Scientist: How does an antibody grip a site where greasy strands lie beside a loop rich in proline, glycine and acidic residues? The target is a putative gamma-glutamylcyclotransferase from Nocardia.

Its sequence is: MQDYGATPAAGDAEVNEPGDEPRAAFPRAVAAGDALFAYGTLQFAPVLAALLGRAPRLRLGVARDWRVAALPGRRYPGLVPAAGRIAAGFVLGGLTRAEWEILDRFEDAEYDLRPIRVVLAPDGDEADPGETRAILSYVWTAEVTAADWLPETFAREELTAYVDRCERWRENGMPSEGW

The starting antibody Fv is: VH: QVQLPESGPRLVKPSETLSLTCSVSGESISSSDLSWTWIRQHPGKGLEWIGNIDYEGDTTYSPSLKTRLTISIDTSKNQFYLRLNSATAADTAVYYCARLFIFILSSDFSYQIMYVWGQGTTVTVSS VL: DIVMTQSPLSLPVTPGEPASISCRSSQSLLSINGLNFLDWYLQKPGQSPQLLIYLAPLQFSGVPDRFSGSGSGTYFTLKISRVEAEDVGVYYCMQSRQEPHTFGQGTKVEIK

Co-folded model of the target and the binder:
Amino acid sequence: MQDYGATPAAGDAEVNEPGDEPRAAFPRAVAAGDALFAYGTLQFAPVLAALLGRAPRLRLGVARDWRVAALPGRRYPGLVPAAGRIAAGFVLGGLTRAEWEILDRFEDAEYDLRPIRVVLAPDGDEADPGETRAILSYVWTAEVTAADWLPETFAREELTAYVDRCERWRENGMPSEGW
Amino acid sequence: QVQLPESGPRLVKPSETLSLTCSVSGESISSSDLSWTWIRQHPGKGLEWIGNIDYEGDTTYSPSLKTRLTISIDTSKNQFYLRLNSATAADTAVYYCARLFIFILSSDFSYQIMYVWGQGTTVTVSS
Amino acid sequence: DIVMTQSPLSLPVTPGEPASISCRSSQSLLSINGLNFLDWYLQKPGQSPQLLIYLAPLQFSGVPDRFSGSGSGTYFTLKISRVEAEDVGVYYCMQSRQEPHTFGQGTKVEIK
Repeated sequence: MQDYGATPAAGDAEVNEPGDEPRAAFPRAVAAGDALFAYGTLQFAPVLAALLGRAPRLRLGVARDWRVAALPGRRYPGLVPAAGRIAAGFVLGGLTRAEWEILDRFEDAEYDLRPIRVVLAPDGDEADPGETRAILSYVWTAEVTAADWLPETFAREELTAYVDRCERWRENGMPSEGW
Repeated sequence: QVQLPESGPRLVKPSETLSLTCSVSGESISSSDLSWTWIRQHPGKGLEWIGNIDYEGDTTYSPSLKTRLTISIDTSKNQFYLRLNSATAADTAVYYCARLFIFILSSDFSYQIMYVWGQGTTVTVSS
Repeated sequence: DIVMTQSPLSLPVTPGEPASISCRSSQSLLSINGLNFLDWYLQKPGQSPQLLIYLAPLQFSGVPDRFSGSGSGTYFTLKISRVEAEDVGVYYCMQSRQEPHTFGQGTKVEIK
């Protein structure tokens, strides 16, 4: 659901079939208040502020049997199945429907938004620390590299430029291509 | 509700052993997701970590106290203990027990969230 | 051992005004996973310490939004956007990046 409406198409050769929908199917169960497991660029407050105008409160979480993979030709990562591995990230709660639409429009067409099992950091409820819940996440559906994507490296080398791109994307009307 | 009352003698003579008990209620001490800690606070000063123990009895100790320190656990009584040998006036403090929730982040890293504390017990080391 | 240094050690405040406390570590608290192993605690008069911020800047459940953490690596700040009378007490930063876990000296916040 990064379908893009009227956008100035530059970059890639134009889609071979004009008017073609470029995205994989997207779950329709997203509702206001559904949570997102952010394992990549959306874990950074400046990115969230640039996209949403606020930084939602974050809660630590991990997804077992997943990894955060570096992607060919992209600065952002993909979440893919990997037996025995652990993908660390953050749960964003309290997202409005409008905020979900911004994020979904922002995300690469090769992500599928679907529920995954996430172990949550305790939140003061002493009876059930380390709760596991089904939480939506953008799962990658295309090629990955053998390398893991590292948040610290991204923060050091890419984050400032990435935030500037997010800000320009919003200022330019949230185009579906060329961001 | 999880509670961690500390108990033991409030006055200890120099050279004797300081011994404290933390009694855990509202939850089992045997969970592999949990670790248990002692922390102390000297009069008018800050907090000092003493050491940790898990349900298997594996310990880690502050290097400054290690030669005098024993932390032990009794899962059948739902308790863990602090023993500090050869007490001196410098060991006068409020002693806290606390619970650590172990959150595994990767095969190489974990984080320990410490948000459940006992109420503290004052121990004075004096003749 | 990682040495934690807080500033200031004493902070008189007026209710309604902002407050800021800094914490510096002798080694980086940033992990390869991008997490800073830095926590903030408040010890109110006569009480046990309570967790405010974990893995800075994550806000612990039930903590008012006026408390926020920031910083990375070796320098961290706790901010109170508008101080309330109930916020008095001693604030501690703590690192859990490596054992022994170590605390800052504490910052005593009190009403002017």

Colleague: It has to cover the nonpolar surface while satisfying nearby charges and backbone groups. All the structures and binding changes here are computed predictions, with none measured. H: and L: mark the antibody's heavy and light chains, each numbered sequentially, and target residues carry no prefix.

Scientist: What happens with L:p.Gly34Ala and L:p.Phe60Tyr? The glycine grazes Glu152, and the phenylalanine rests against Asp123 and Gly124.

Colleague: Predicted affinity rises, making this mutant the current lead. L:Ala34 sits against Pro151 and Glu152, while L:Tyr60 hydrogen-bonds to the Gly124 backbone. The added methyl and hydroxyl could each help, but their effects aren't separated.

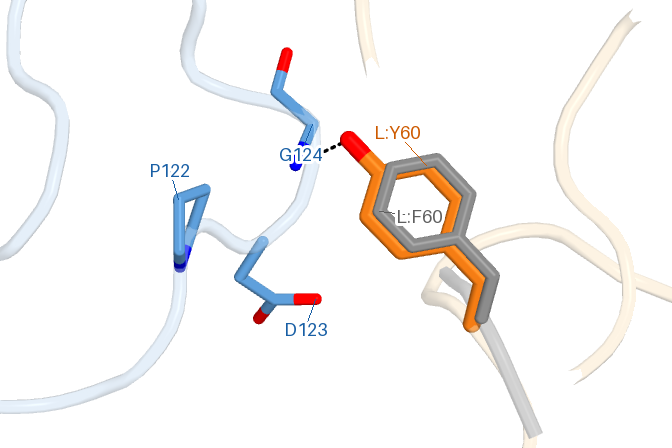
L:p.Phe60Tyr beside Pro122, Asp123 and Gly124, with the old side chain gray, the new one orange and target residues blue. Here and below, any dashes link polar atoms that lie close in one sampled model; the text follows the consensus of the predictions, so the two can differ.

Scientist: In the third heavy-chain binding loop, H:Tyr115 lies against Pro122. What does H:p.Tyr115Pro do?

Colleague: It is predicted to impair binding. The new proline has no lasting target contact, and H:Ile113 also leaves Pro122. It probably lacks the reach of an aromatic ring and may constrain the loop.

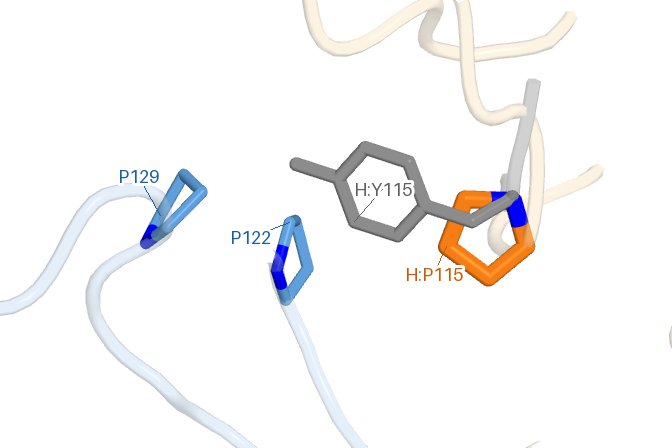
H:p.Tyr115Pro with target Pro122 and Pro129.

Scientist: H:Phe101, in the same loop, touches Val119, Pro122, Pro129 and Gly130. How does H:p.Phe101Asn fare?

Colleague: Predicted affinity falls sharply. Asparagine only brushes Pro122, and new hydrogen bonds elsewhere don't compensate. A small polar amide seems a poor replacement for a broad ring among these nonpolar residues.

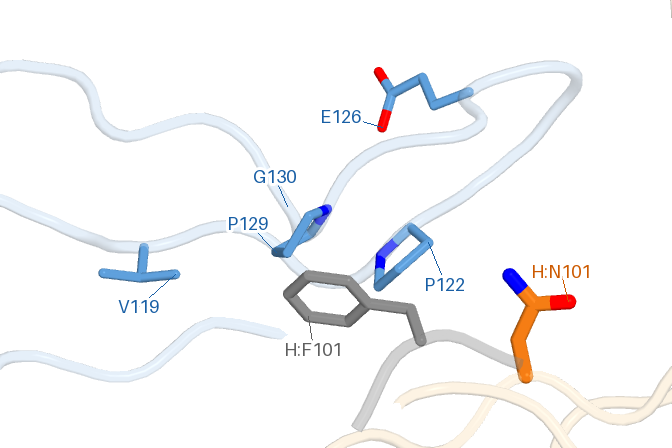
H:p.Phe101Asn with Val119, Pro122, Glu126, Pro129 and Gly130.

Scientist: What about H:p.Tyr115Arg, replacing the ring on Pro122 with a positive charge?

Colleague: That is computed to be unfavorable, even though arginine forms a salt bridge with Asp125 and a hydrogen bond to the Gly124 backbone. Such bonds compete with water, and they may not repay the lost packing on Pro122.

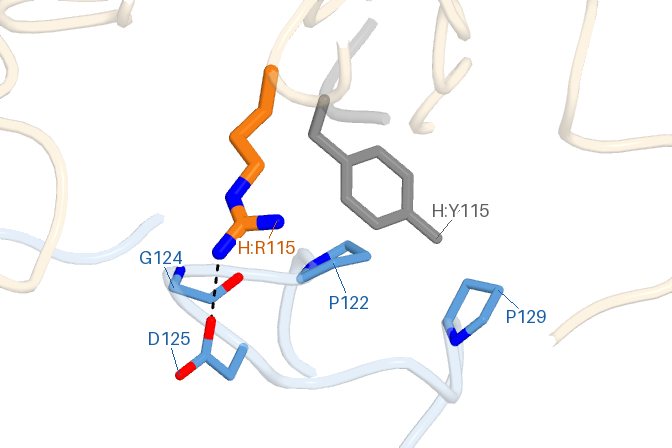
H:p.Tyr115Arg with Pro122, Gly124, Asp125 and Pro129.

Scientist: Take H:p.Phe103Leu, H:p.Tyr115Asn, L:p.Tyr54Phe and L:p.Tyr60Phe together. H:Phe103 covers Leu60, Val62, Val119, Leu120 and Ala121, and H:Tyr115 meets Pro122. L:Tyr54 touches Leu60 and Ala121 and hydrogen-bonds to the Leu60 backbone, while L:Tyr60 bonds to that of Gly124.

Colleague: The set is predicted to impair binding severely. H:Leu103 keeps only Leu60 and Val62, though H:Asn115 still meets Pro122. L:Phe54 loses steady contact, and L:Phe60 gives up the Gly124 bond while its backbone bonds to Arg57. Reduced packing and the missing hydroxyls are both plausible causes.

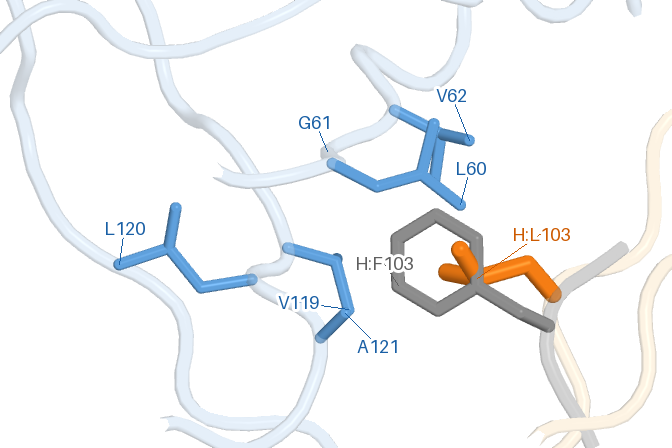
H:p.Phe103Leu with Leu60, Gly61, Val62, Val119, Leu120 and Ala121.

Scientist: Suppose H:p.Phe103Tyr, on that same strand patch, comes with L:p.Gln59Trp. The glutamine lies along Arg57 and hydrogen-bonds to it.

Colleague: The pair is computed to be strongly unfavorable. H:Tyr103 bonds to the backbones of Val62 and Val119, while L:Trp59 touches Arg57 without the hydrogen bond. H:Phe101 loses Gly130. Accommodating the larger side chains may shift the interface, but neither can be blamed individually.

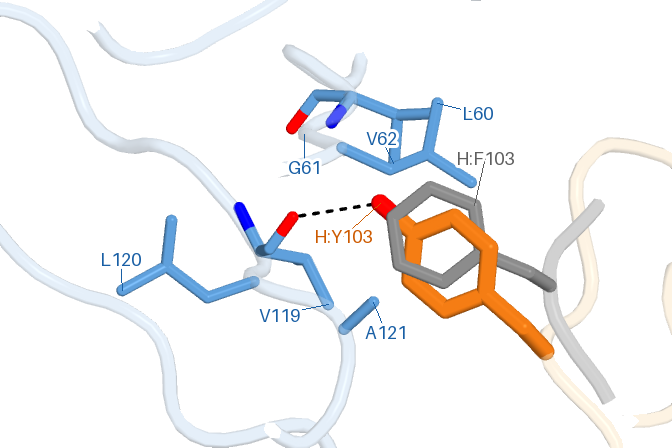
H:p.Phe103Tyr with Leu60, Gly61, Val62, Val119, Leu120 and Ala121.

Scientist: H:Leu34 contacts Pro129, and H:Arg99 skims Glu126 and Pro129. What comes of H:p.Leu34Trp with H:p.Arg99Tyr?

Colleague: Predicted affinity falls. Tryptophan stays on Pro129, but tyrosine finds no stable partner, and both H:Ile113 and H:Tyr115 come off Pro122. The extra bulk may disturb how the antibody cradles this target loop.

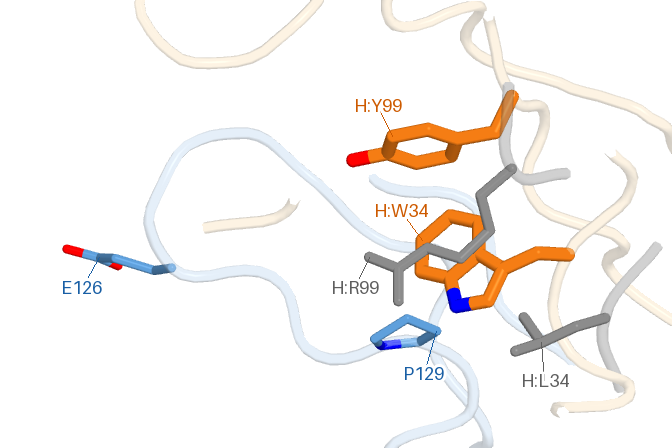
H:p.Leu34Trp and H:p.Arg99Tyr with Glu126 and Pro129.

Scientist: And H:p.Arg99Gln with L:p.Ile32Asp? Like that arginine, the isoleucine makes only glancing contact, in its case with Pro151 and Glu152.

Colleague: Predicted affinity hardly moves, so the current lead stays. Glutamine has no steady contact, and aspartate just grazes Leu150, Pro151 and Glu152. Both positions appear peripheral in this design.

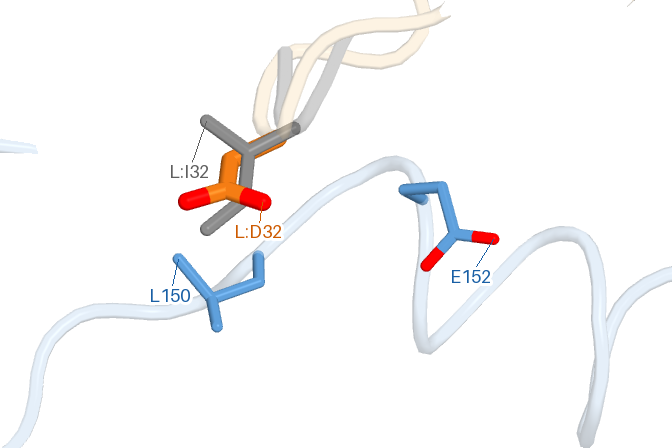
L:p.Ile32Asp with Leu150 and Glu152.

Scientist: What does H:p.Phe103Met do, replacing the ring that spans Leu60, Val62 and Val119 through Ala121?

Colleague: It is predicted to improve binding, and this mutant becomes the current lead. Methionine retains those contacts except Val119 and adds Gly61. Its flexible, unbranched chain may follow the strand surface better than a rigid ring does.

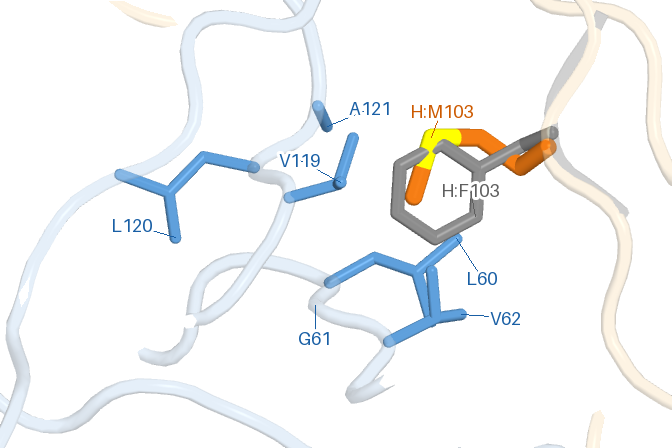
H:p.Phe103Met with Leu60, Gly61, Val62, Val119, Leu120 and Ala121.

Scientist: Consider H:p.Ile104Glu, L:p.Leu35Lys, L:p.Pro57Gly and L:p.Leu58Ala. H:Ile104 touches Ile86, and L:Leu35 touches Phe90. L:Pro57 has no regular partner, while L:Leu58 meets the target's Leu58 and Phe90.

Colleague: Together they are computed to be favorable, and all are carried into the current lead. H:Glu104 keeps Ile86 and forms a salt bridge with Arg64. L:Lys35 lies along Gly89 and Phe90 and hydrogen-bonds to Gln43. L:Gly57 brushes Leu58, and L:Ala58 retains Leu58 as L:Leu55 picks up Phe90. Glutamate and lysine may suit these spots because their stems pack while their tips reach polar partners, though no mutation is isolated.

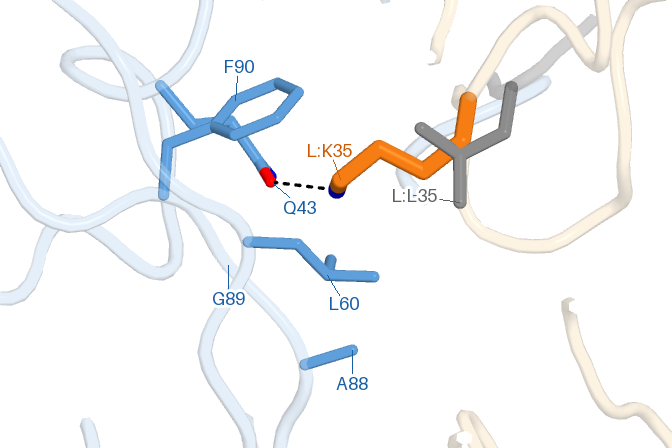
L:p.Leu35Lys with Gln43, Leu60, Ala88, Gly89 and Phe90.

Scientist: L:Ser61 sits against Asp123, hydrogen-bonding to its side chain and backbone. How does L:p.Ser61Arg compare?

Colleague: Predicted affinity is essentially unchanged, and the serine stays. Arginine touches Asp123 and bonds to it through its own backbone, but forms no salt bridge. Merely placing opposite charges close together seems to add little here.

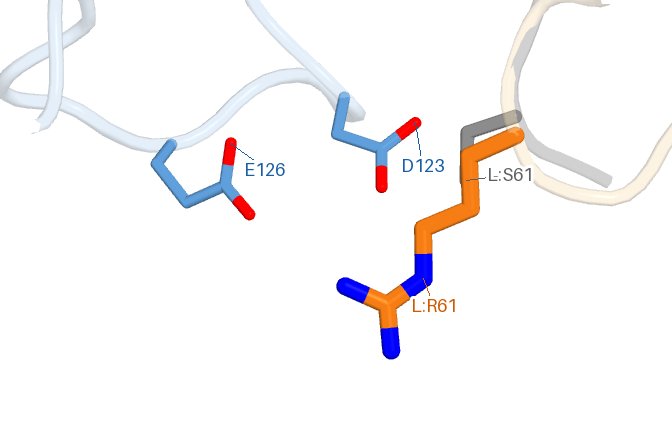
L:p.Ser61Arg with Asp123 and Glu126.

Scientist: What about H:p.Met103Val, H:p.Leu105Val, H:p.Ser107Val and L:p.Lys35Asn? The methionine spans the strand patch, the leucine touches Leu60 and Ala88, and the serine grazes Ile86. The lysine reaches Gln43, Gly89 and Phe90.

Colleague: Predicted affinity falls steeply. H:Val103 retains only Val62, H:Val105 only Ala88, and H:Val107 has no steady contact. L:Asn35 loses Gln43 and scarcely reaches Phe90. The shortened side chains probably leave gaps, notably over Leu60, but their shares of the loss are unknown.

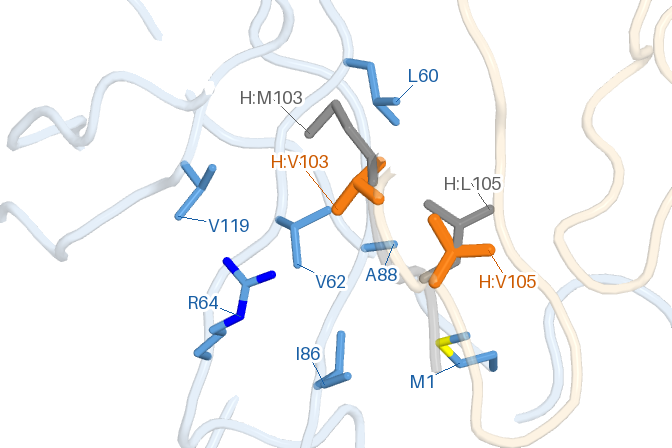
H:p.Met103Val and H:p.Leu105Val with Met1, Leu60, Val62, Arg64, Ile86, Ala88 and Val119.

Scientist: H:Tyr115 now rests on Pro122 and Gly124, and L:Gly57 brushes Leu58. What follows from H:p.Tyr115Phe with L:p.Gly57Ser?

Colleague: The pair is computed to be about neutral, leaving the current lead in place. Phenylalanine keeps both contacts and adds Pro129, while serine still only brushes Leu58. Alongside the proline and arginine results, this suggests that the ring matters more than the hydroxyl at H:115.

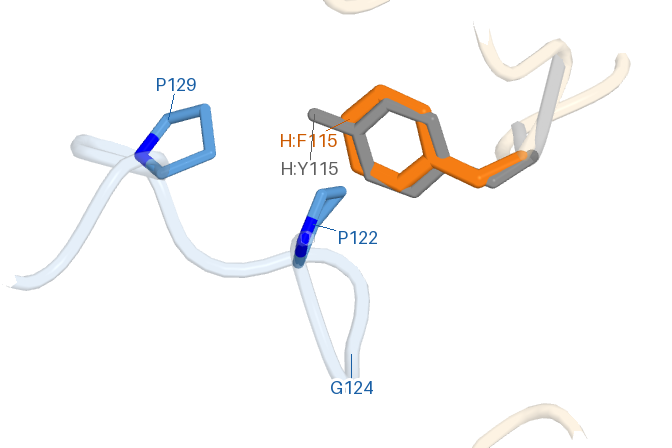
H:p.Tyr115Phe with Pro122, Gly124 and Pro129.

Scientist: Next are H:p.Leu105Asp, L:p.Leu30Tyr, L:p.Ser31Arg and L:p.Tyr54Leu. H:Leu105 covers Leu60 and Ala88, L:Leu30 touches Glu152, and L:Ser31 grazes it. L:Tyr54 meets Leu60 and Ala121 and bonds to the Leu60 backbone.

Colleague: This mutant is predicted to impair binding greatly. H:Asp105 barely reaches Ile86 and Ala88, and neighboring H:Glu104 loses its salt bridge. L:Tyr30 skims Glu152 and Ala155, L:Arg31 has no lasting contact, and L:Leu54 keeps only its packing on Leu60. A carboxylate facing nonpolar surface and the lost backbone bond are likely costs, though they can't be untangled.

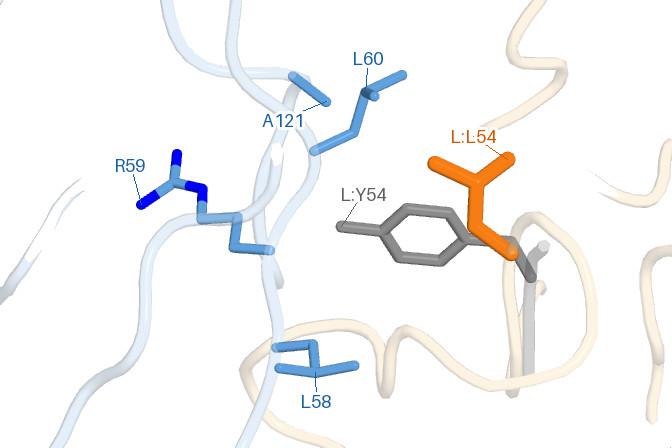
L:p.Tyr54Leu with target Leu58, Arg59, Leu60 and Ala121.

Scientist: H:Glu27, in the first heavy-chain binding loop, touches Ala127. What is the effect of H:p.Glu27Ile?

Colleague: Predicted affinity stays about level, so the mutation isn't kept. Isoleucine contacts Ala127 and Pro129, while H:Val2 loses its backbone hydrogen bond with Asp125. The gain and loss may cancel.

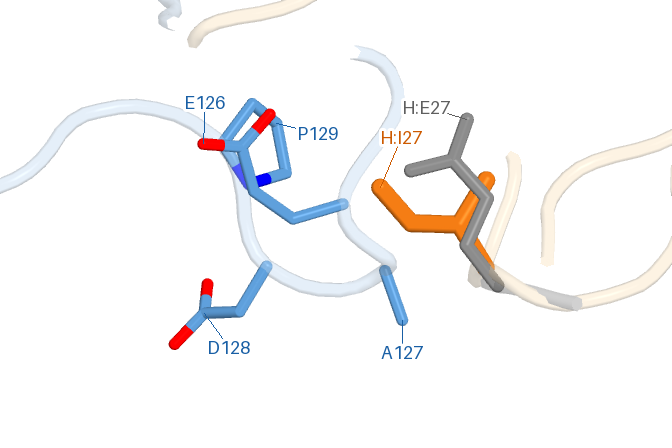
H:p.Glu27Ile with Glu126, Ala127, Asp128 and Pro129.

Scientist: And if H:p.Glu27Ile, beside Ala127, is paired with L:p.Leu55Arg? That leucine lies against Leu60 and Phe90.

Colleague: That is computed to be highly unfavorable, and no reliable bound arrangement emerges, so new contacts can't be described. Since H:p.Glu27Ile alone is roughly neutral, the arginine is the likely cause, perhaps because it puts a charge against hydrophobic residues.

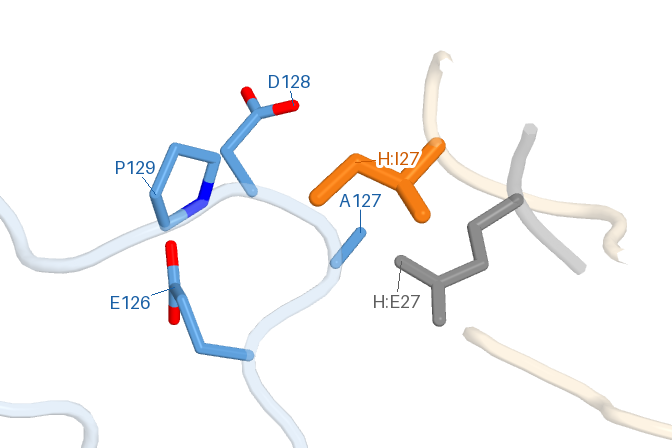
H:p.Glu27Ile in the paired mutant, with Glu126, Ala127, Asp128 and Pro129.

Scientist: Which design comes out best overall?

Colleague: The current lead, which carries H:p.Phe103Met, H:p.Ile104Glu, L:p.Gly34Ala, L:p.Leu35Lys, L:p.Pro57Gly, L:p.Leu58Ala and L:p.Phe60Tyr. Its predicted affinity is far above that of the starting antibody, and its interface is modelled with confidence.

Its sequence is: VH: QVQLPESGPRLVKPSETLSLTCSVSGESISSSDLSWTWIRQHPGKGLEWIGNIDYEGDTTYSPSLKTRLTISIDTSKNQFYLRLNSATAADTAVYYCARLFIMELSSDFSYQIMYVWGQGTTVTVSS VL: DIVMTQSPLSLPVTPGEPASISCRSSQSLLSINAKNFLDWYLQKPGQSPQLLIYLAGAQYSGVPDRFSGSGSGTYFTLKISRVEAEDVGVYYCMQSRQEPHTFGQGTKVEIK

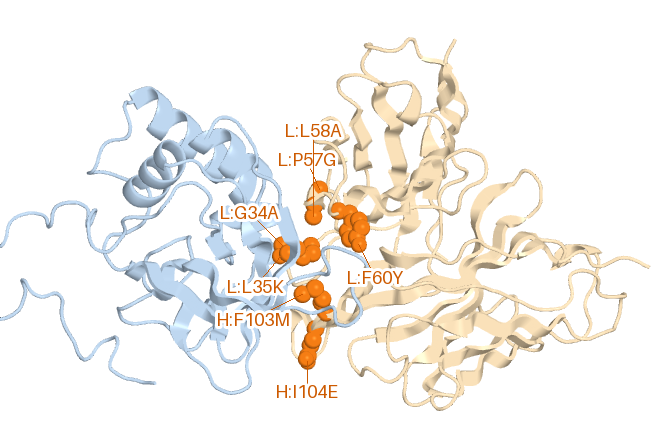
The whole final complex, with the target pale blue, the binder pale orange and side chains that differ from the start as orange spheres.

Scientist: So what does this target want from a binder?

Colleague: The predictions favor nonpolar cover over the strands and prolines. That means flexible methionine at H:103 across Leu60, Val62 and Ala121, and aromatic rings at H:101 and H:115 around Pro122. Mutants with several changes also support keeping leucines at H:105 and L:55 against Leu60.

Around that core, they favor polar groups that reach a specific partner, although this evidence comes from combined mutations. Tyrosines at L:54 and L:60 bond to the target backbone, H:Glu104 pairs with Arg64, and L:Lys35 reaches Gln43. The best design also retains the salt bridge from L:Asp65 to Arg57.

They argue against shortening the core side chains, putting charges on the hydrophobic patch, or trading a well-seated ring for a salt bridge to the acidic loop.